The target is the lipopolysaccharide export system protein LptA from Desulfonatronum.

Target sequence: MAVRRPLNMAWKSVLLCLVAVTAFAAWSWANDEEAVPTRITAERLRYDHHKHQIEFIGNVHVDRPNFQLRSERLLIFLRTLPREDRPEDVSVEQDMEAQVDIDKMIALGKVFLKHEERIGHGDMATYWVDQGVLRLEGNAIVEGGGTKLEGNVITLNVQEKEVDVQGRKDRRVEGVFMLPREQGEQ

Starting binder sequence: MVAVEIPDVPGEPEPYAYVRLDNGREFPPMTHAEALRRLREAEDRDDPEREAAYLLAVVGYALR

A model of the two together, with the target as the first chain:
């Protein structure tokens, strides 16, 4: 049964949209189905050389094995490294002396996170790399393992496996606050 | 659209990062060490386009 559609300007626009959607869906499908490469995509990139800050803008996707991030924006704050951090050894090659490290990442706008079986939602997510702390803000939801946490702010210390939920009526802090002054090998 | 991709290629001991900027420019694939070296060279030359591209590769490796 061929319910033909007369071709015209509207049809051409629909076709273009369909092609874009199918290409996006196929790409996402491949990422979910098989070994997922490390991939970051966005509509635009902004680099602030003086602040050592990279911003991905528009439909941001970060994918790696067992991890997905979706947001409208992603800010990556870089830490400058000293020129000579490595043992001198065979690393006298210049490429051993140039290291770039991530200090902090902030995802903004309709944030979706998935790590293994856990899913997180919120308006904003901040990850402090050195501390291993993730903070999800704005209608924050974390689900996984048969558990669902909801609040205005959910803070997870992934190294110490601590969770703090704030918001509704003060979800109690999971009292394993990693004390800021307890640095070292927490 | 801007993109970085670091495929996991079976049989390849060292991955390569593939980078494209939003103006459509692509850059020669690079290992992590190459990305760091190229980034330093781009910074020394004050070449912001290459700086952004190589930094994108470095960020890809950092998130890997």
């Amino acid at each position: 049964m061929a319910v033909r559609r007369p071709l015209n300007m509207a049809w051409k626009s629909v076709l273009l949209c369909l092609v874009a959607v199918t290409a996006f869906a196929a790409w996402s499908w491949a990422n979910d189905e098989e070994a997922v490469p490390t991939r970051i995509t966005a509509e635009r990139l902004r680099y602030d050389h003086h602040k050592h800050q990279i911003e991905f803008i528009g439909n941001v996707h970060v994918d790696r094995p067992n991890f997905q991030l979706r947001s409208e924006r992603l800010l990556i704050f870089l830490r400058t490294l000293p020129r000579e951090d490595r043992p001198e050894d065979v690393s006298v090659e210049q490429d051993m002396e140039a290291q770039v490290d991530i200090d902090k990442m902030i995802a903004l706008g309709k944030v979706f996170l998935k790590h293994e079986e856990r899913i997180g939602h919120g308006d904003m997510a901040t990850y402090w790399v050195d501390q291993g702390v993730l903070r999800l803000e704005g209608n924050a939801i974390v689900e996984g393992g048969g558990t669902k946490l909801e609040g205005n702010v959910i803070t997870l210390n992934v190294q110490e496996k601590e969770v703090d939920v704030q918001g509704r009526k003060d979800r109690r802090v999971e009292g394993v606050f990693m004390l800021p002054r307890e640095q070292g090998e927490q | 659209m801007v993109a970085v991709e670091i495929p996991d290629v079976p049989g390849e001991p060292e991955p390569y990062a593939y980078v494209r900027l939003d103006n459509g420019r692509e850059f020669p694939p690079m290992t992590h060490a190459e990305a760091l070296r190229r980034l330093r060279e781009a910074e020394d030359r004050d070449d912001p386009e290459r700086e952004a591209a190589y930094l994108l590769a470095v960020v890809g490796y950092a998130l890997r």

All structures and outcomes here are computed predictions rather than measurements, and real binding may differ.

Q: Does A62Q, in the binder's second helix, improve binding, or is it a liability?

A: It improves predicted binding, and this candidate becomes the reference. Ala62 rests against the target's Ile102. Glutamine keeps that contact, and its longer, polar side chain also hydrogen-bonds to the backbone of target Val100, which probably explains the gain. Meanwhile, binder Leu36 trades target Val100 for Glu93, with which binder Arg37 forms a salt bridge.

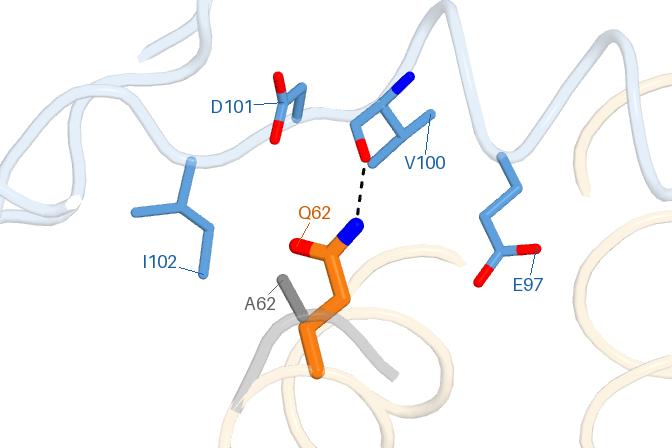
A62Q, with the old side chain in gray, the new one in orange, and target residues including Val100 and Ile102 in blue. Only one of the repeated predictions is pictured each time, with dashes for its possible hydrogen bonds; only those that persist from model to model count as bonds in the text.

Q: Is A3S, in the binder's first strand, likely to gain or lose affinity?

A: Likely neither; predicted affinity holds, and the reference stays. Ala3 only grazes the target's Ile40 and Thr41. Serine sits more closely against Thr41, but its hydroxyl makes no new hydrogen bond to the target.

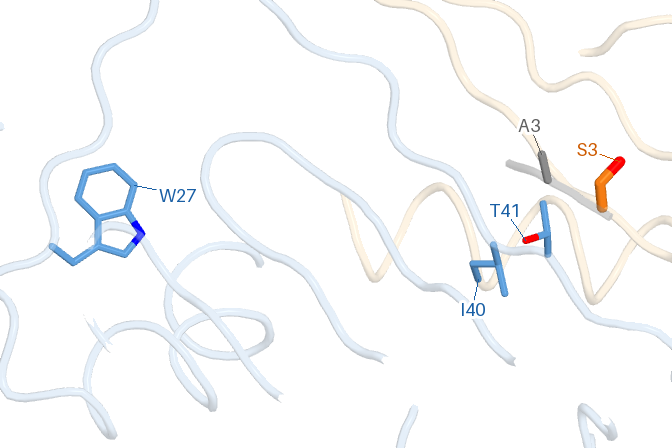
A3S beside target Trp27, Ile40 and Thr41.

Q: Should E5T, on the same strand, bind worse than the reference?

A: No, it is expected to bind about the same, and it is not carried forward. Glu5 lies against the target's Pro37 and Arg39. Threonine keeps the proline contact and hydrogen-bonds to the arginine, so a negative charge seems optional here.

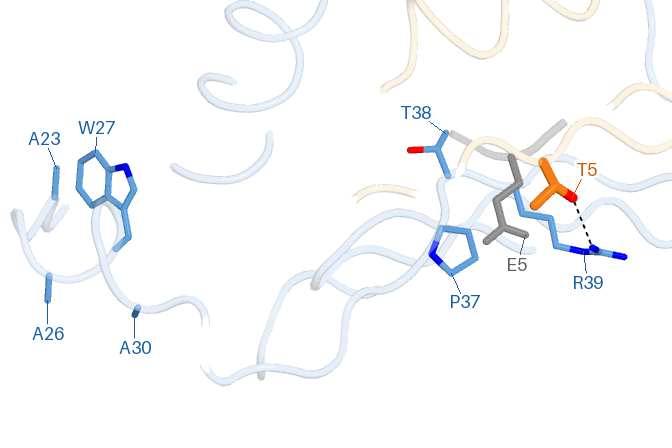
E5T with nearby target residues, including Pro37, Thr38 and Arg39.

Q: Does a candidate combining V4E, E5R, I6L and D22N bind better or worse than the reference?

A: Far worse; predicted binding drops sharply, and the candidate is discarded. It has no reliable placement on the target, so only the old contacts can guide us. Binder Val4 and Ile6 pair, backbone to backbone, with target Ile40 and Thr38, while Asp22, in a binder loop, touches target Arg44 and hydrogen-bonds to the Leu45 backbone. V4E would put a charge against hydrophobic Ile40, and E5R would face a like charge in target Arg39. Either could upset the pairing, but no single mutation can be blamed.

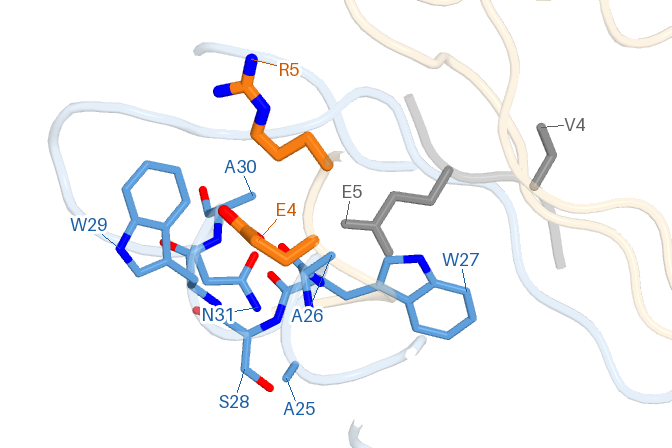
E5R and V4E laid onto the earlier design's pose, with target residues Ala25 through Asn31.

Q: Is L21Y, in a binder loop, an improvement or a liability?

A: It is a predicted liability, so leucine stays. Leu21 brushes the target's Leu45, whereas tyrosine finds no lasting partner. Binder Met1, Ala3 and Leu56 gain contacts, but Val2 and Asp22 lose target Arg44, and binder Glu51 loses its hydrogen bond to target Tyr47. The larger ring may act indirectly, by altering how the loop sits.

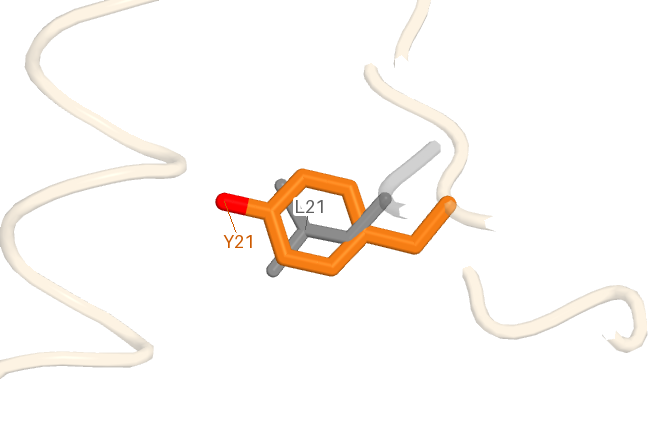
L21Y, with the old binder laid onto the new pose and no target residue near enough to draw.

Q: Would you expect the loop mutation D8G to gain or lose affinity?

A: Probably neither; modelled affinity holds, and the reference is unchanged. Asp8 only skims target Val36 and Pro37, and glycine similarly skims Ala35 and Pro37, so there seems little to lose. Elsewhere, binder Leu56 picks up target Leu45 while binder Leu63 lets go of target Ile40.

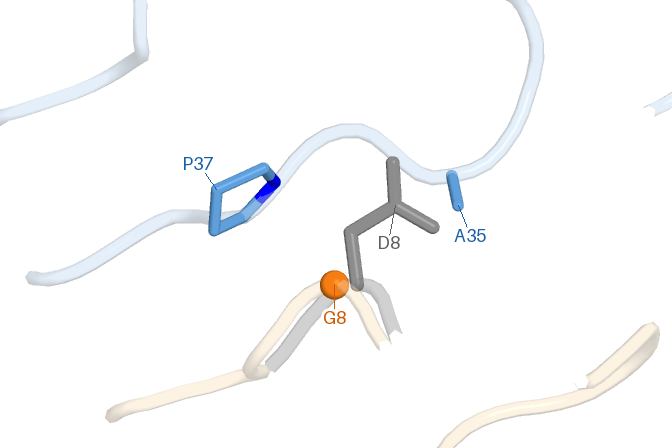
D8G near target Ala35 and Pro37, with the old binder laid onto the new pose.

Q: Should I6V, in the first strand, weaken binding?

A: No, predicted binding is about the same, and Ile6 stays. Both residues make the same backbone hydrogen bond with target Thr38, and binder Leu56 again gains target Leu45. Valine and isoleucine are both beta-branched and suit a strand, which may be why they are interchangeable here.

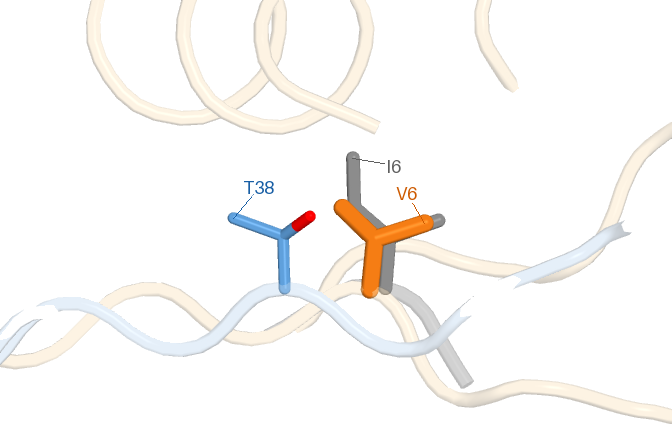
I6V next to target Thr38.

Q: With A33S and A42L in the first helix and E51I and L63R in the second, does the binder do better or worse?

A: Far worse in predicted binding, and none of these is kept. Binder Leu63 nestles among the target's Ile40, Ile102 and Met105. Arginine leaves that hydrophobic patch for target Glu33 and Glu34, and the binder shifts position. Ile51 still touches target Tyr47 but cannot make Glu51's hydrogen bonds to Tyr47 and His49. Neither Ser33 nor Leu42 on the binder holds a steady contact. Losing the leucine is a plausible cause, though it is not tested alone.

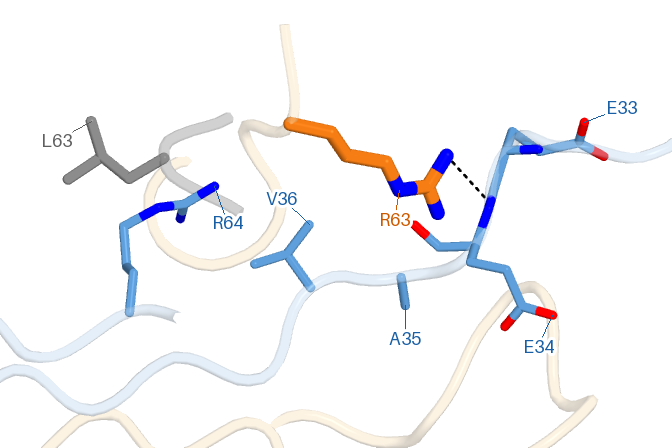
L63R with target Glu33 through Val36 and Arg64, the old binder laid onto the new pose.

Q: Do D22F, E51M, V59A and R64Q together improve binding, or are they a liability?

A: They are a large predicted liability and are dropped. No dependable bound arrangement emerges. In the reference, binder Asp22 hydrogen-bonds to the target's Leu45 backbone, and binder Glu51 to its Tyr47 and His49; phenylalanine and methionine cannot stand in for those carboxylates. V59A shortens a helix side chain that meets target Ile54, and R64Q alters the binder's last residue, which lies against target Thr38. The damage may be cumulative, but the shares cannot be separated.

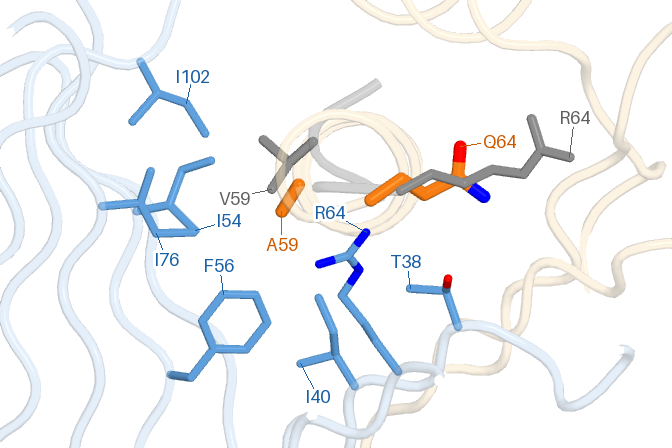
V59A and R64Q with target residues including Thr38, Ile54, Arg64 and Ile102.

Q: Is a candidate with E5L, L36K, E43S and E51Q likely to gain or lose affinity?

A: It is predicted to lose affinity, so the reference stands. Leu5 keeps target Arg39 but loses Pro37. In the first helix, Leu36 spans target Glu93, Met96 and Glu97, whereas lysine reaches only Glu97, forming a salt bridge. Ser43 gives up a faint contact with target Met96, and Gln51 no longer holds target Tyr47 or His49. Binder Arg37 and Arg40 also lose salt bridges to target Glu93 and Asp95. The new charge pair and some added packing elsewhere apparently fail to offset these losses.

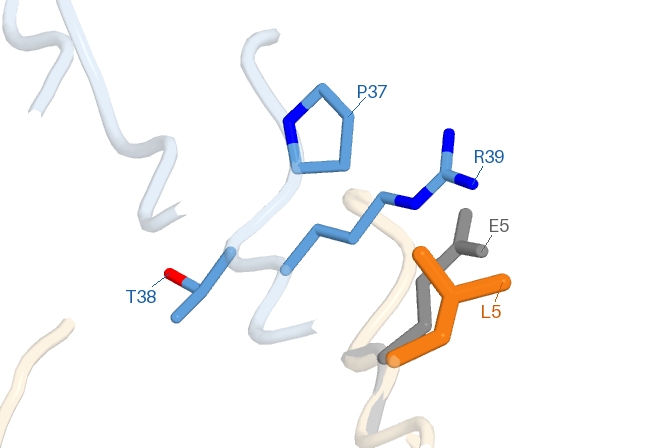
E5L beside target Pro37, Thr38 and Arg39, with the old binder laid onto the new pose.

Q: Should V4Y, in the first strand, bind worse than the reference?

A: Yes, far worse by prediction, and valine stays. Val4 pairs with the backbone of target Ile40 and also rests against that residue. With tyrosine, the binder cannot be placed with any certainty. The ring is probably too bulky for the space, and since the candidate containing V4E also fares badly, this position seems to need a compact, nonpolar side chain.

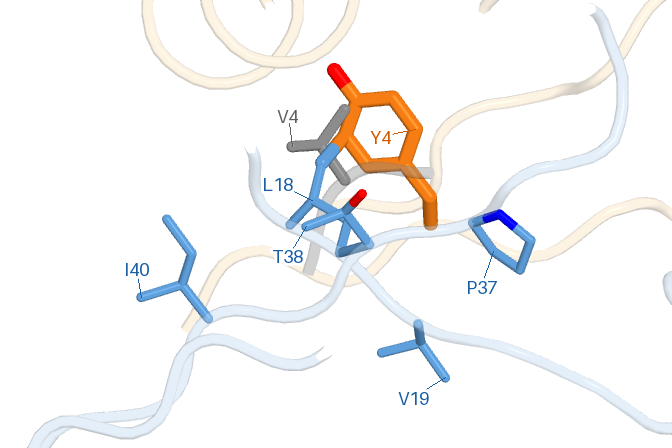
V4Y among target residues including Pro37, Thr38 and Ile40.

Q: Suppose you are deciding whether to order a candidate with M1H, A3E, E43K and Q62A. Does it bind the target better or worse than the reference?

A: Worse; computed binding drops, and the candidate is set aside. His1 meets the target's Glu43, binder Glu3 forms a salt bridge with target Arg39, and binder Lys43 merely grazes target Tyr47. Q62A removes the hydrogen bond to the target's Val100 backbone, and binder Leu36 and Arg37 lose target Glu93. That reversal is the leading suspect, because A62Q helps on its own.

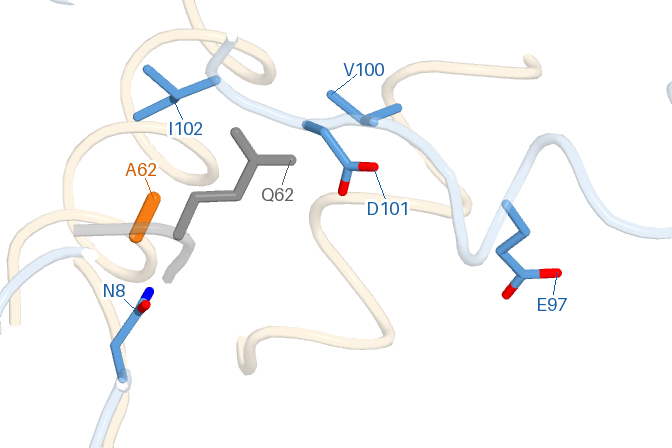
Q62A with target residues including Val100, Asp101 and Ile102.

Q: Do A3S, P7A, A33R and L55V improve binding, or are they a liability?

A: They improve predicted binding, and this candidate becomes the reference. Ala33 hardly reaches target Glu93, but arginine forms a salt bridge with it, while binder Leu36 and Arg37 give up that partner. In the second helix, Val55 keeps target Tyr47 and Ile54 but loses leucine's contacts with Leu78 and Val100. Ser3 and Ala7, like their predecessors, touch the target only lightly. Binder Val2, Ile6 and Leu56 gain packing against target Phe56, Thr38 and Leu45, respectively. The binder may be seating more snugly, but the credit belongs to the set.

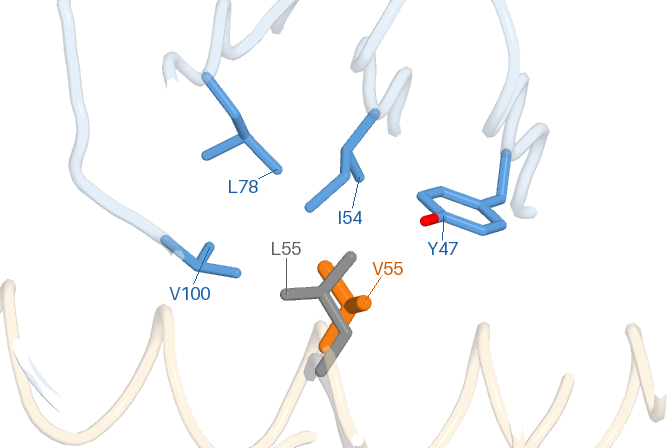
L55V with target Tyr47, Ile54, Leu78 and Val100.

Q: Is adding A7T, R33S, D44N and E51R likely to gain or lose affinity?

A: Likely neither; predicted affinity holds, and the reference is retained. Ser33 loses the salt bridge to target Glu93, and Arg51 lies against target Tyr47 and His49 without the hydrogen bond to Tyr47. Thr7 still brushes target Pro37, while Asn44 loses a faint contact with target Arg83. Binder Arg40 is no longer close to the like-charged Arg83, so relieved repulsion may offset the losses, or the lost bonds may matter little.

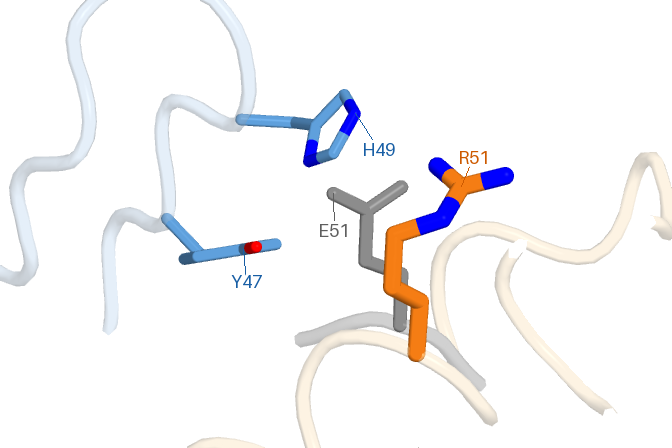
E51R beside target Tyr47 and His49.

Q: Should E51F alone bind worse than the reference?

A: No, it is expected to bind about the same, and Glu51 stays. Phenylalanine gives up the hydrogen bond to target Tyr47 but still lies against Tyr47 and His49, whose rings suit an aromatic neighbour. Binder Arg40 and Asp44 gain contacts, while Val2 loses target Arg44. That hydrogen bond appears dispensable, a caution against blaming position 51 for the earlier combined losses.

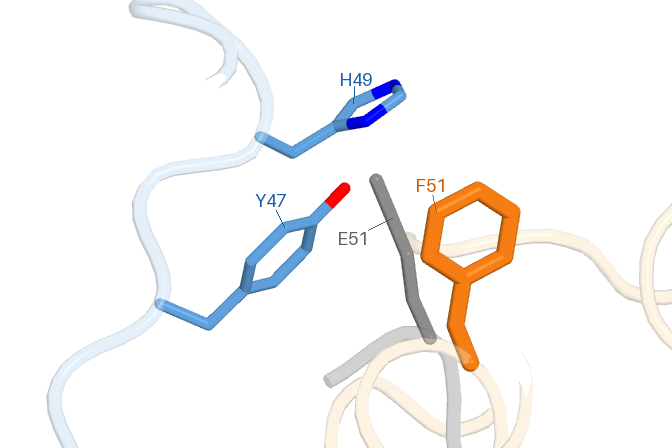
E51F beside target Tyr47 and His49.

The best design overall carries A3S, P7A, A33R, L55V and A62Q. It is predicted to bind far better than the starting binder, with a confidently modelled interface.

Final binder sequence: MVSVEIADVPGEPEPYAYVRLDNGREFPPMTHREALRRLREAEDRDDPEREAAYVLAVVGYQLR

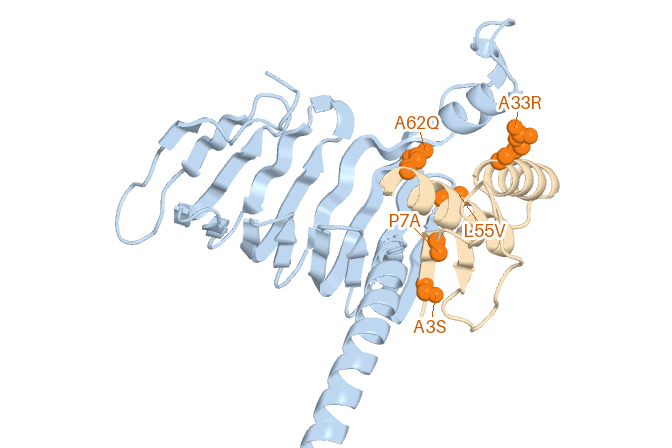
The final complex, with the target in pale blue, the binder in pale orange, and side chains that differ from the start as orange spheres.

So what does this target want from a binder? The predictions favor a strand whose Val2, Val4 and Ile6 pair with the backbone of target Ala42, Ile40 and Thr38. Position 4 appears to need a compact hydrophobic residue, while position 5 accepts threonine and position 6 valine. They also favor a nonpolar face on the second helix, with binder Val55, Leu56, Val59 and Leu63 covering target Leu45, Tyr47, Ile54, Phe56, Ile102 and Met105.

Among polar contacts, binder Gln62 reaching the target's Val100 backbone has the clearest support. The best design also has Asp22 bonded to the target's Leu45 backbone and Arg33 paired with target Glu93, though neither is tested alone. Position 51 tolerates varied side chains that stay against target Tyr47 and His49. The predictions argue against tyrosine at binder positions 4 and 21 and, less certainly because other mutations accompany them, against charges at positions 4 and 63.